# Nanobody substitutions at the surface of the toxin RelE

The target is the addiction module toxin RelE from candidate-phyla bacteria: MAKFREVFEHPEFKRDKKQLTKRFRTLEDDLDNLINYSIYSYHKCNIDNKGIFRIPGLGFENPPVYKVRKFACKALKGKGAQTGLRLIYAYLKDEDRIELVEIYFKEKQSTECDKGRIKRRYFESV

The starting nanobody is: QVQLQESGGGLVQAGGSLRLSCAASGSIASSDPAGWYRQAPGKQREFVAISNDERSSYAGSVKGRFTISRDNAKNTVYLQMNSLEPEDTAVYYCNVIIDFRPYWGQGTQVTVSA

Computed backbone of the complex, before any changes:
């Protein structure tokens, strides 16, 4: 199976996921599918599906941090083809490693990711 | 919901060729990724090829021997397999990704004899 060498979940992401799984019961399966097929093809196959975007303006270039704007969730079947879920992740190319930073439900257009969380993790260069 | 049906598998001697087809029951946008995976007995499903309207990509083990293509008017994806080796023996699965959700066919058996 072609997979990233490692998929790491930050503690804050684990909390987000646990909370959202109560609301979106298929979240773990949907997330596995997203990582293994869509995120993988974006980085490894250069297939641009128009839903994964690098986040600008973080004050650092490495690692690059991405937002998945929309992804499928079976728990919302029939309530719209698009889910309001967003995933924030970093890709460490040299380590072939995905680091999951944040997952949230976009309740309204003004809902945005927590850039402070991203900067606290990566800005200080571990 | 999209349904996918593979065809074109079979038994072939090493060095031979096969062309797999994957017919979709509904429209696939030209930008939607579509591809092929395979699974040999006792092994995990592995990537073979993927494409959209801009790009195609292949697993290293099949590069130069396999070619993915698609006919959007027919909602059909193809895999041309040349210079087949016994190690290519597997069930081949068609995949399409729509809104980050993968859809799968039931698979078609390819058997390459020495």
């Amino acid at each position: 199976m072609a997979k990233f060498r490692e998929v790491f979940e930050h503690p804050e992401f684990k909390r987000d996921k646990k909370q959202l799984t109560k609301r979106f019961r298929t979240l773990e399966d949907d997330l596995d599918n997203l990582i293994n097929y869509s995120i993988y093809s974006y980085h490894k196959c250069n297939i641009d599906n128009k839903g994964i975007f690098r986040i600008p303006g973080l004050g650092f270039e490495n690692p690059p941090v991405y937002k998945v704007r929309k992804f499928a969730c079976k728990a919302l079947k029939g309530k719209g083809a698009q889910t309001g879920l967003r995933l924030i992740y970093a890709y460490l190319k040299d380590e072939d490693r995905i680091e999951l930073v944040e997952i949230y439900f976009k309740e309204k257009q003004s809902t945005e990711c927590d850039k402070g969380r991203i900067k606290r993790r990566y800005f200080e260069s571990v | 919901q999209v349904q996918l049906q593979e065809s074109g598998g079979g038994l072939v001697q090493a060095g031979g060729s096969l062309r797999l087809s994957c017919a979709a029951s509904g429209s696939i946008a030209s930008s939607d990724p579509a591809g092929w995976y395979r699974q040999a007995p006792g092994k995990q499903r592995e990537f073979v090829a993927i494409s959209n309207d801009e790009r195609s990509s292949y697993a290293g083990s099949v590069k130069g021997r396999f070619t993915i293509s698609r006919d959007n008017a027919k909602n059909t994806v193809y895999l041309q397999m040349n210079s087949l080796e016994p190690e290519d023996t597997a069930v081949y699965y068609c995949n399409v990704i729509i809104d980050f959700r993968p859809y799968w066919g039931q698979g078609t058996q390819v058997t390459v004899s020495a």

The site spans a helical face of the target, including D30, N33, L34, Y37 and S38, the stretch from C45 to I52, and residues between V68 and K74. Numbering is sequential along each chain and follows no antibody scheme. All structures and outcomes here are predicted, and none is measured.

## 1. S31T, F100W, R101Q

Binder S31 has no steady partner. In CDR3, F100 sits among target L34, S38, N49, G51, I52, V68 and K70, and R101 lies against target K74. Predicted affinity increases, and all three substitutions carry forward. W100 reaches target F71 and A72 and hydrogen-bonds to the K70 backbone, while Q101 hydrogen-bonds to target D30. Fuller packing and relief of charge repulsion may both contribute.

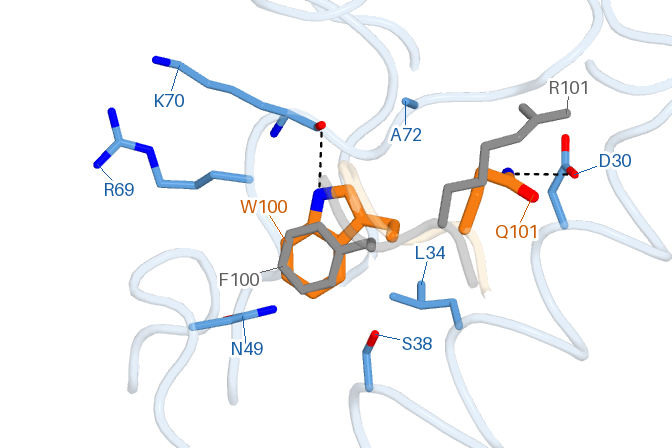
F100W and R101Q near target D30, L34 and K70, with old side chains gray, new ones orange and target residues blue. Throughout, dashed lines are the polar contacts of just the one model drawn; only those that persist from model to model count as bonds in the text.

## 2. S51V, S57I, W100L

In CDR2, S51 grazes target I47 and S57 meets target C45, while W100 fills the pocket around target L34. The calculation shows little preference, so the best design so far stands. I57 adds target I47, and the L100 backbone bonds to target S38, but two polar links elsewhere disappear. Gains and losses may cancel.

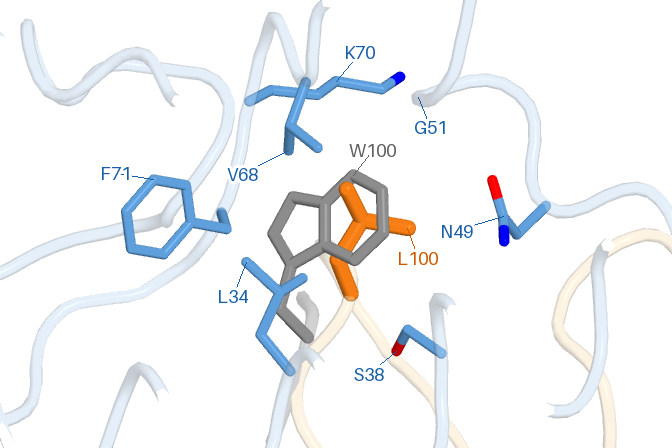
W100L among target L34, S38 and F71.

## 3. S51R, R55I, W100D

Binder S51 borders target I47, R55 bonds to the target N46 backbone, and W100 occupies the pocket. The variant is strongly disfavored by the calculation. No reliable complex emerges, plausibly because burying aspartate among nonpolar groups is costly.

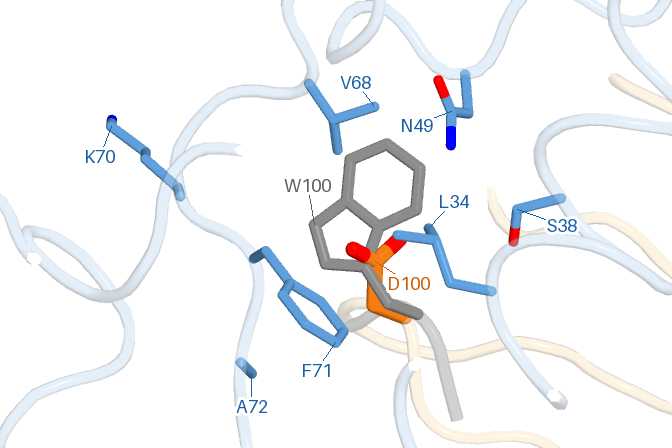
W100D overlaid on the earlier pose, near target L34, V68 and F71.

## 4. I50S, I97K, D99E

Binder I50 covers target C45 and I47, I97 rests on target Y37, and D99 brushes target A72. Predicted affinity decreases sharply. The binding geometry is unresolved, but making two hydrophobic contacts polar is a likely cause.

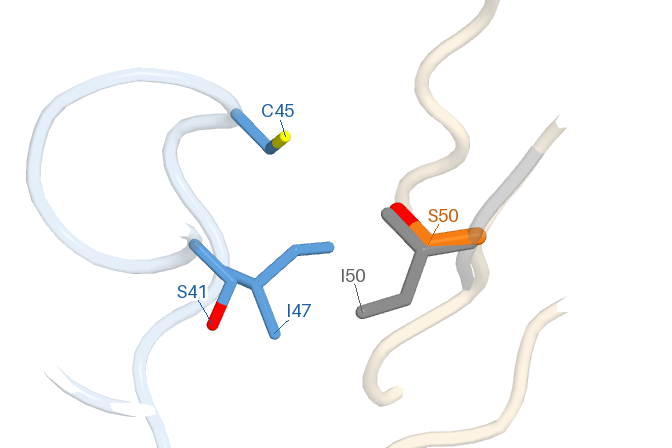
I50S overlaid on the earlier pose, beside target S41, C45 and I47.

## 5. P102S

P102 in CDR3 lies against target N33 and Y37. Serine comes out behind in the prediction. It only skims target Y37, and binder Q101 loses its bond to target D30. Proline probably supplies both packing and a restrained loop shape.

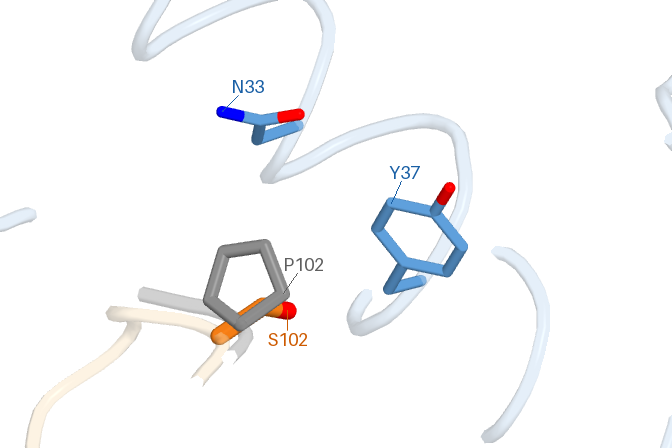
P102S beside target N33 and Y37.

## 6. N52K, W100V, P102H

Binder N52 touches target I47 and bonds to the D48 backbone, W100 fills the pocket, and P102 meets the helix. The combination is computed to be highly unfavorable. With no dependable pose, the cost cannot be assigned among these three positions.

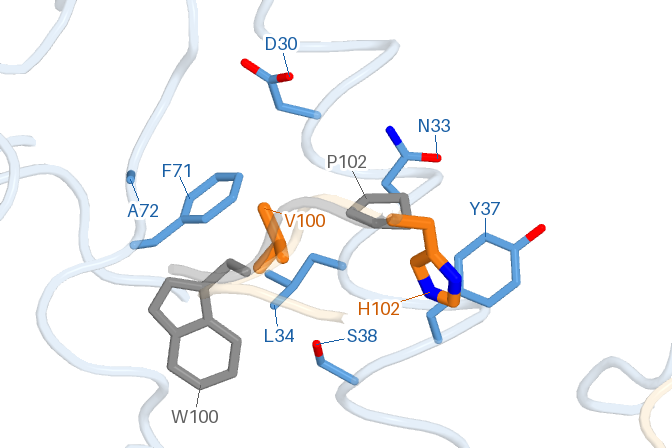
W100V and P102H overlaid on the earlier pose, near target N33, L34 and Y37.

## 7. D99T

D99 in CDR3 makes only glancing contact with target A72. Threonine is expected to reduce affinity. It reaches target A81, while binder E54 now lies near the similarly charged target D48, which may offset that gain.

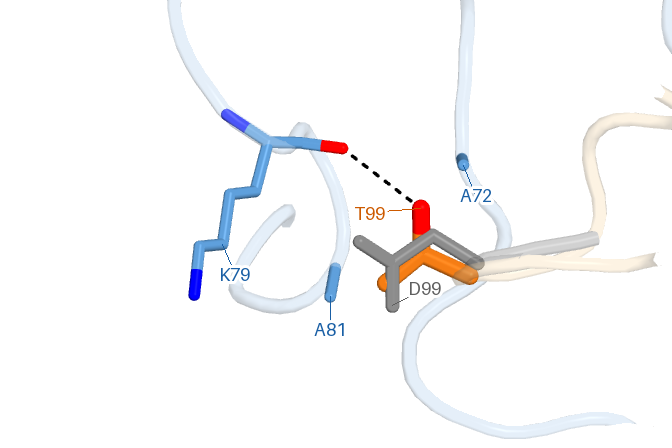
D99T near target A72, K79 and A81.

## 8. S57F

Binder S57 touches target C45. Phenylalanine is favored by the calculation and is retained. It keeps the same partner, probably covering it with more nonpolar surface. Elsewhere, binder T31 gains target N49 and K50, and framework contacts with target M1 rearrange.

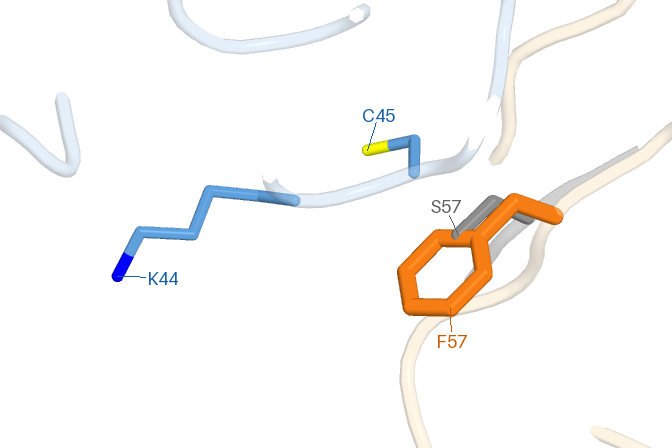
S57F beside target K44 and C45.

## 9. I97L, D99R, W100M

Binder I97 contacts target Y37, D99 grazes target A72, and W100 bonds to the target K70 backbone from the pocket. This variant comes out ahead in the prediction and becomes the best design so far. L97 adds target S38, and the backbones of R99 and M100 hydrogen-bond to target A72 and S38, respectively. Binder Q101 also engages target D30 and A72, although E54 loses its salt bridge to target K50. CDR3 may seat more closely as a whole, but no single substitution can be credited.

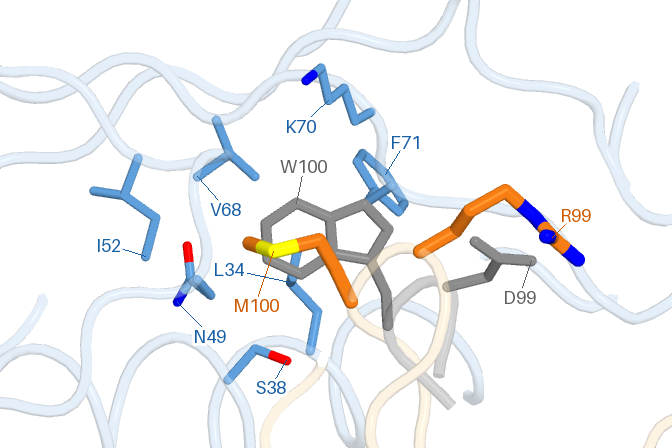
W100M and D99R with target L34, S38, I52 and F71.

## 10. P102Y

Binder P102 now bonds through its backbone to target K74, besides touching N33 and Y37. With tyrosine, predicted affinity decreases steeply. The ring scarcely meets target N33, and binder L97 and R99 lose their links to target Y37 and A72, suggesting a displaced loop.

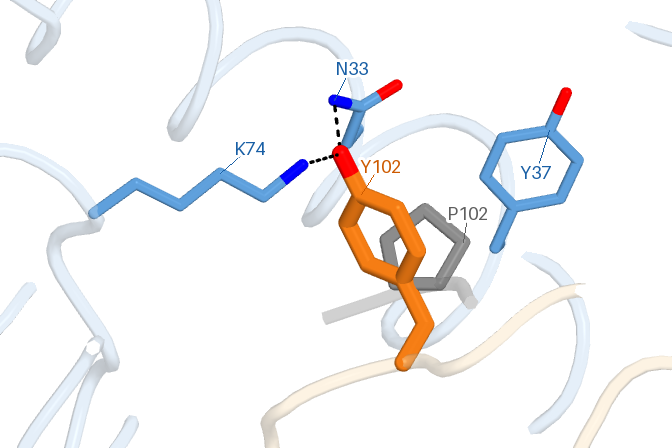
P102Y near target N33, Y37 and K74.

## 11. L97Y

Binder L97 lies across target Y37 and S38. The substitution is computed to be unfavorable. Tyrosine keeps both partners, so the contacts do not explain the decline.

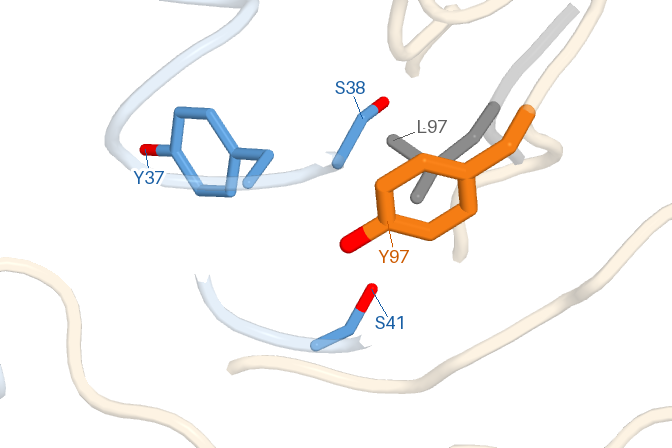
L97Y beside target Y37, S38 and S41.

## 12. R55Y, F57T, L97I

Binder R55 contacts target N46, F57 covers target C45, and L97 meets the helix. This round comes out far behind in the prediction. Y55 only brushes target N46 and I47, T57 gains a bond to the target C45 backbone, and I97 keeps leucine's partners. Reduced CDR2 packing may outweigh the new bond.

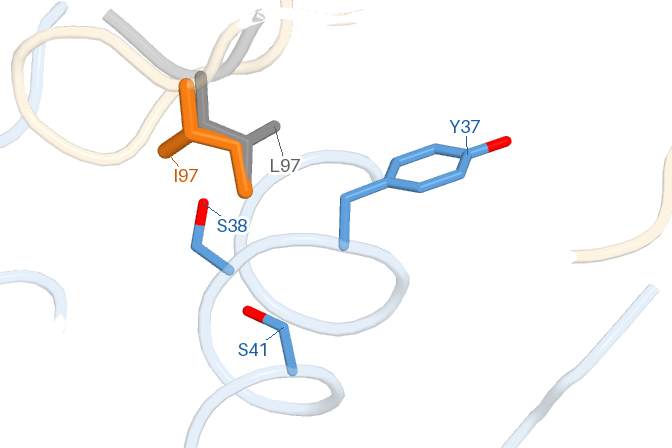
L97I beside target Y37, S38 and S41.

## 13. R55S, P102H, Y103W

Binder R55 rests on target N46 and P102 on target N33 and Y37, while Y103 has no steady partner. These substitutions are expected to reduce affinity greatly. S55 hardly reaches the target. H102 bonds to target S38 but gives up N33 and K74, and binder L97 leaves the helix. Either loop could account for the loss.

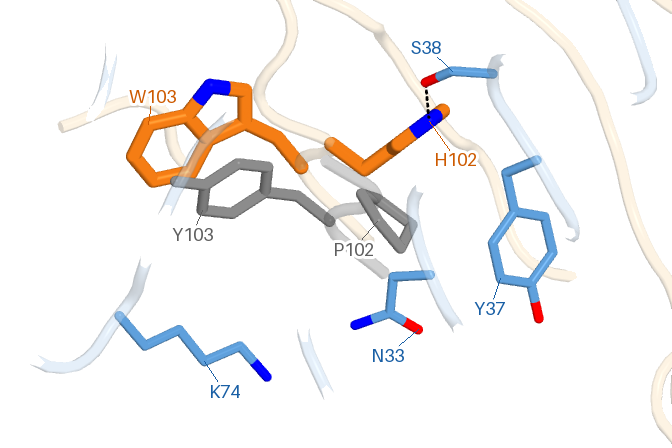
P102H and Y103W with target N33, Y37, S38 and K74.

## 14. R55S, Q101K, P102S

Binder Q101 bonds to the backbones of target D30 and A72, R55 touches target N46, and P102 meets the helix. The set is heavily disfavored by the calculation. K101 loses both bonds, S55 makes only faint contact, and S102 retains just target Y37. Binder R99 also loses its backbone bond, suggesting that the CDR3 hydrogen bonds depend on one another.

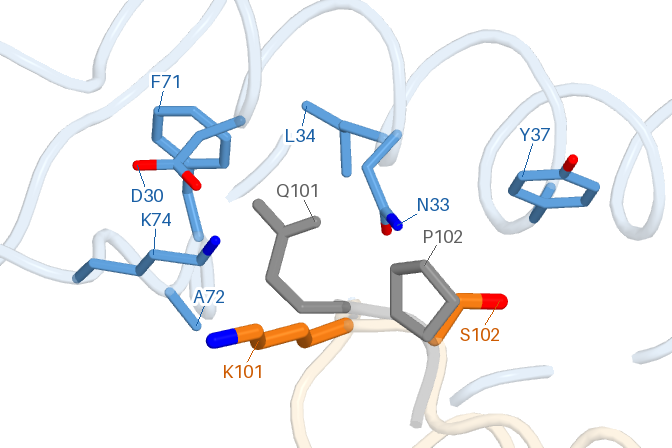
Q101K and P102S near target D30, Y37, A72 and K74.

## 15. R55W, L97T, R99Y

Binder R55 meets target N46, L97 spans target Y37 and S38, and R99 pairs with the target A72 backbone. Predicted affinity decreases greatly. The nanobody cannot be placed reliably, leaving the cause open.

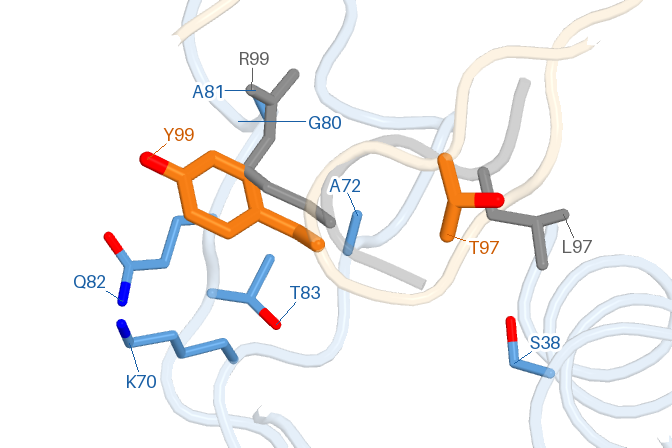
R99Y and L97T overlaid on the earlier pose, near target S38, A72 and A81.

## 16. I50F, E54S, R55N

Binder I50 covers target C45 and I47, E54 grazes target K50, and R55 contacts target N46. The variant is computed to be very unfavorable. F50 trades target C45 for S41, S54 has no steady partner, and N55 bonds to the target N46 backbone. A poorly fitting ring or the loss of arginine's packing may be responsible.

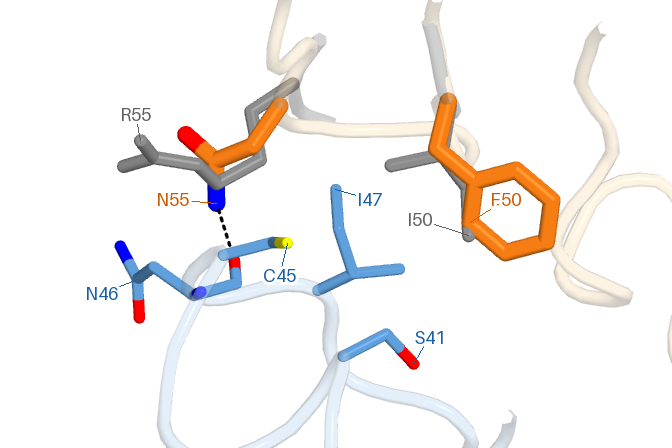
I50F and R55N near target S41, C45, N46 and I47.

## What the target asks of a binder

The best design overall comes from round 9 and is strongly favored over the start by the calculation. It carries S31T, S57F, I97L, D99R, F100M and R101Q.

Its sequence is: QVQLQESGGGLVQAGGSLRLSCAASGSIASTDPAGWYRQAPGKQREFVAISNDERSFYAGSVKGRFTISRDNAKNTVYLQMNSLEPEDTAVYYCNVLIRMQPYWGQGTQVTVSA

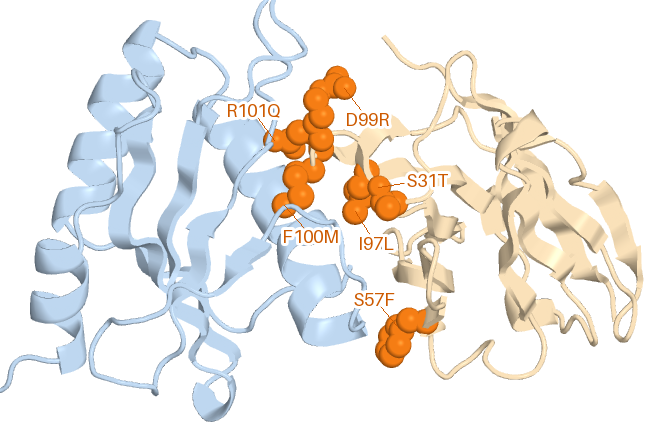
The final complex, with the target pale blue, the binder pale orange and side chains that differ from the start as orange spheres.

The predictions favor a CDR3 that combines nonpolar packing with backbone hydrogen bonds. Position 100 suits a sizable hydrophobic side chain, such as methionine or tryptophan, in the pocket lined by target L34, I52 and F71. Leucine at 97 and proline at 102 cover target Y37, while arginine at 99 and glutamine at 101 link to the target backbone. In CDR2, the favored arrangement places I50, N52, R55 and F57 along target C45 to D48.

Single substitutions give the clearest guidance: the calculation prefers phenylalanine to serine at 57, and disfavors serine or tyrosine at 102, tyrosine at 97 and threonine at 99. The predictions also argue against charge at 97 or 100 and against replacing binder I50 or R55, although those substitutions appear only alongside others.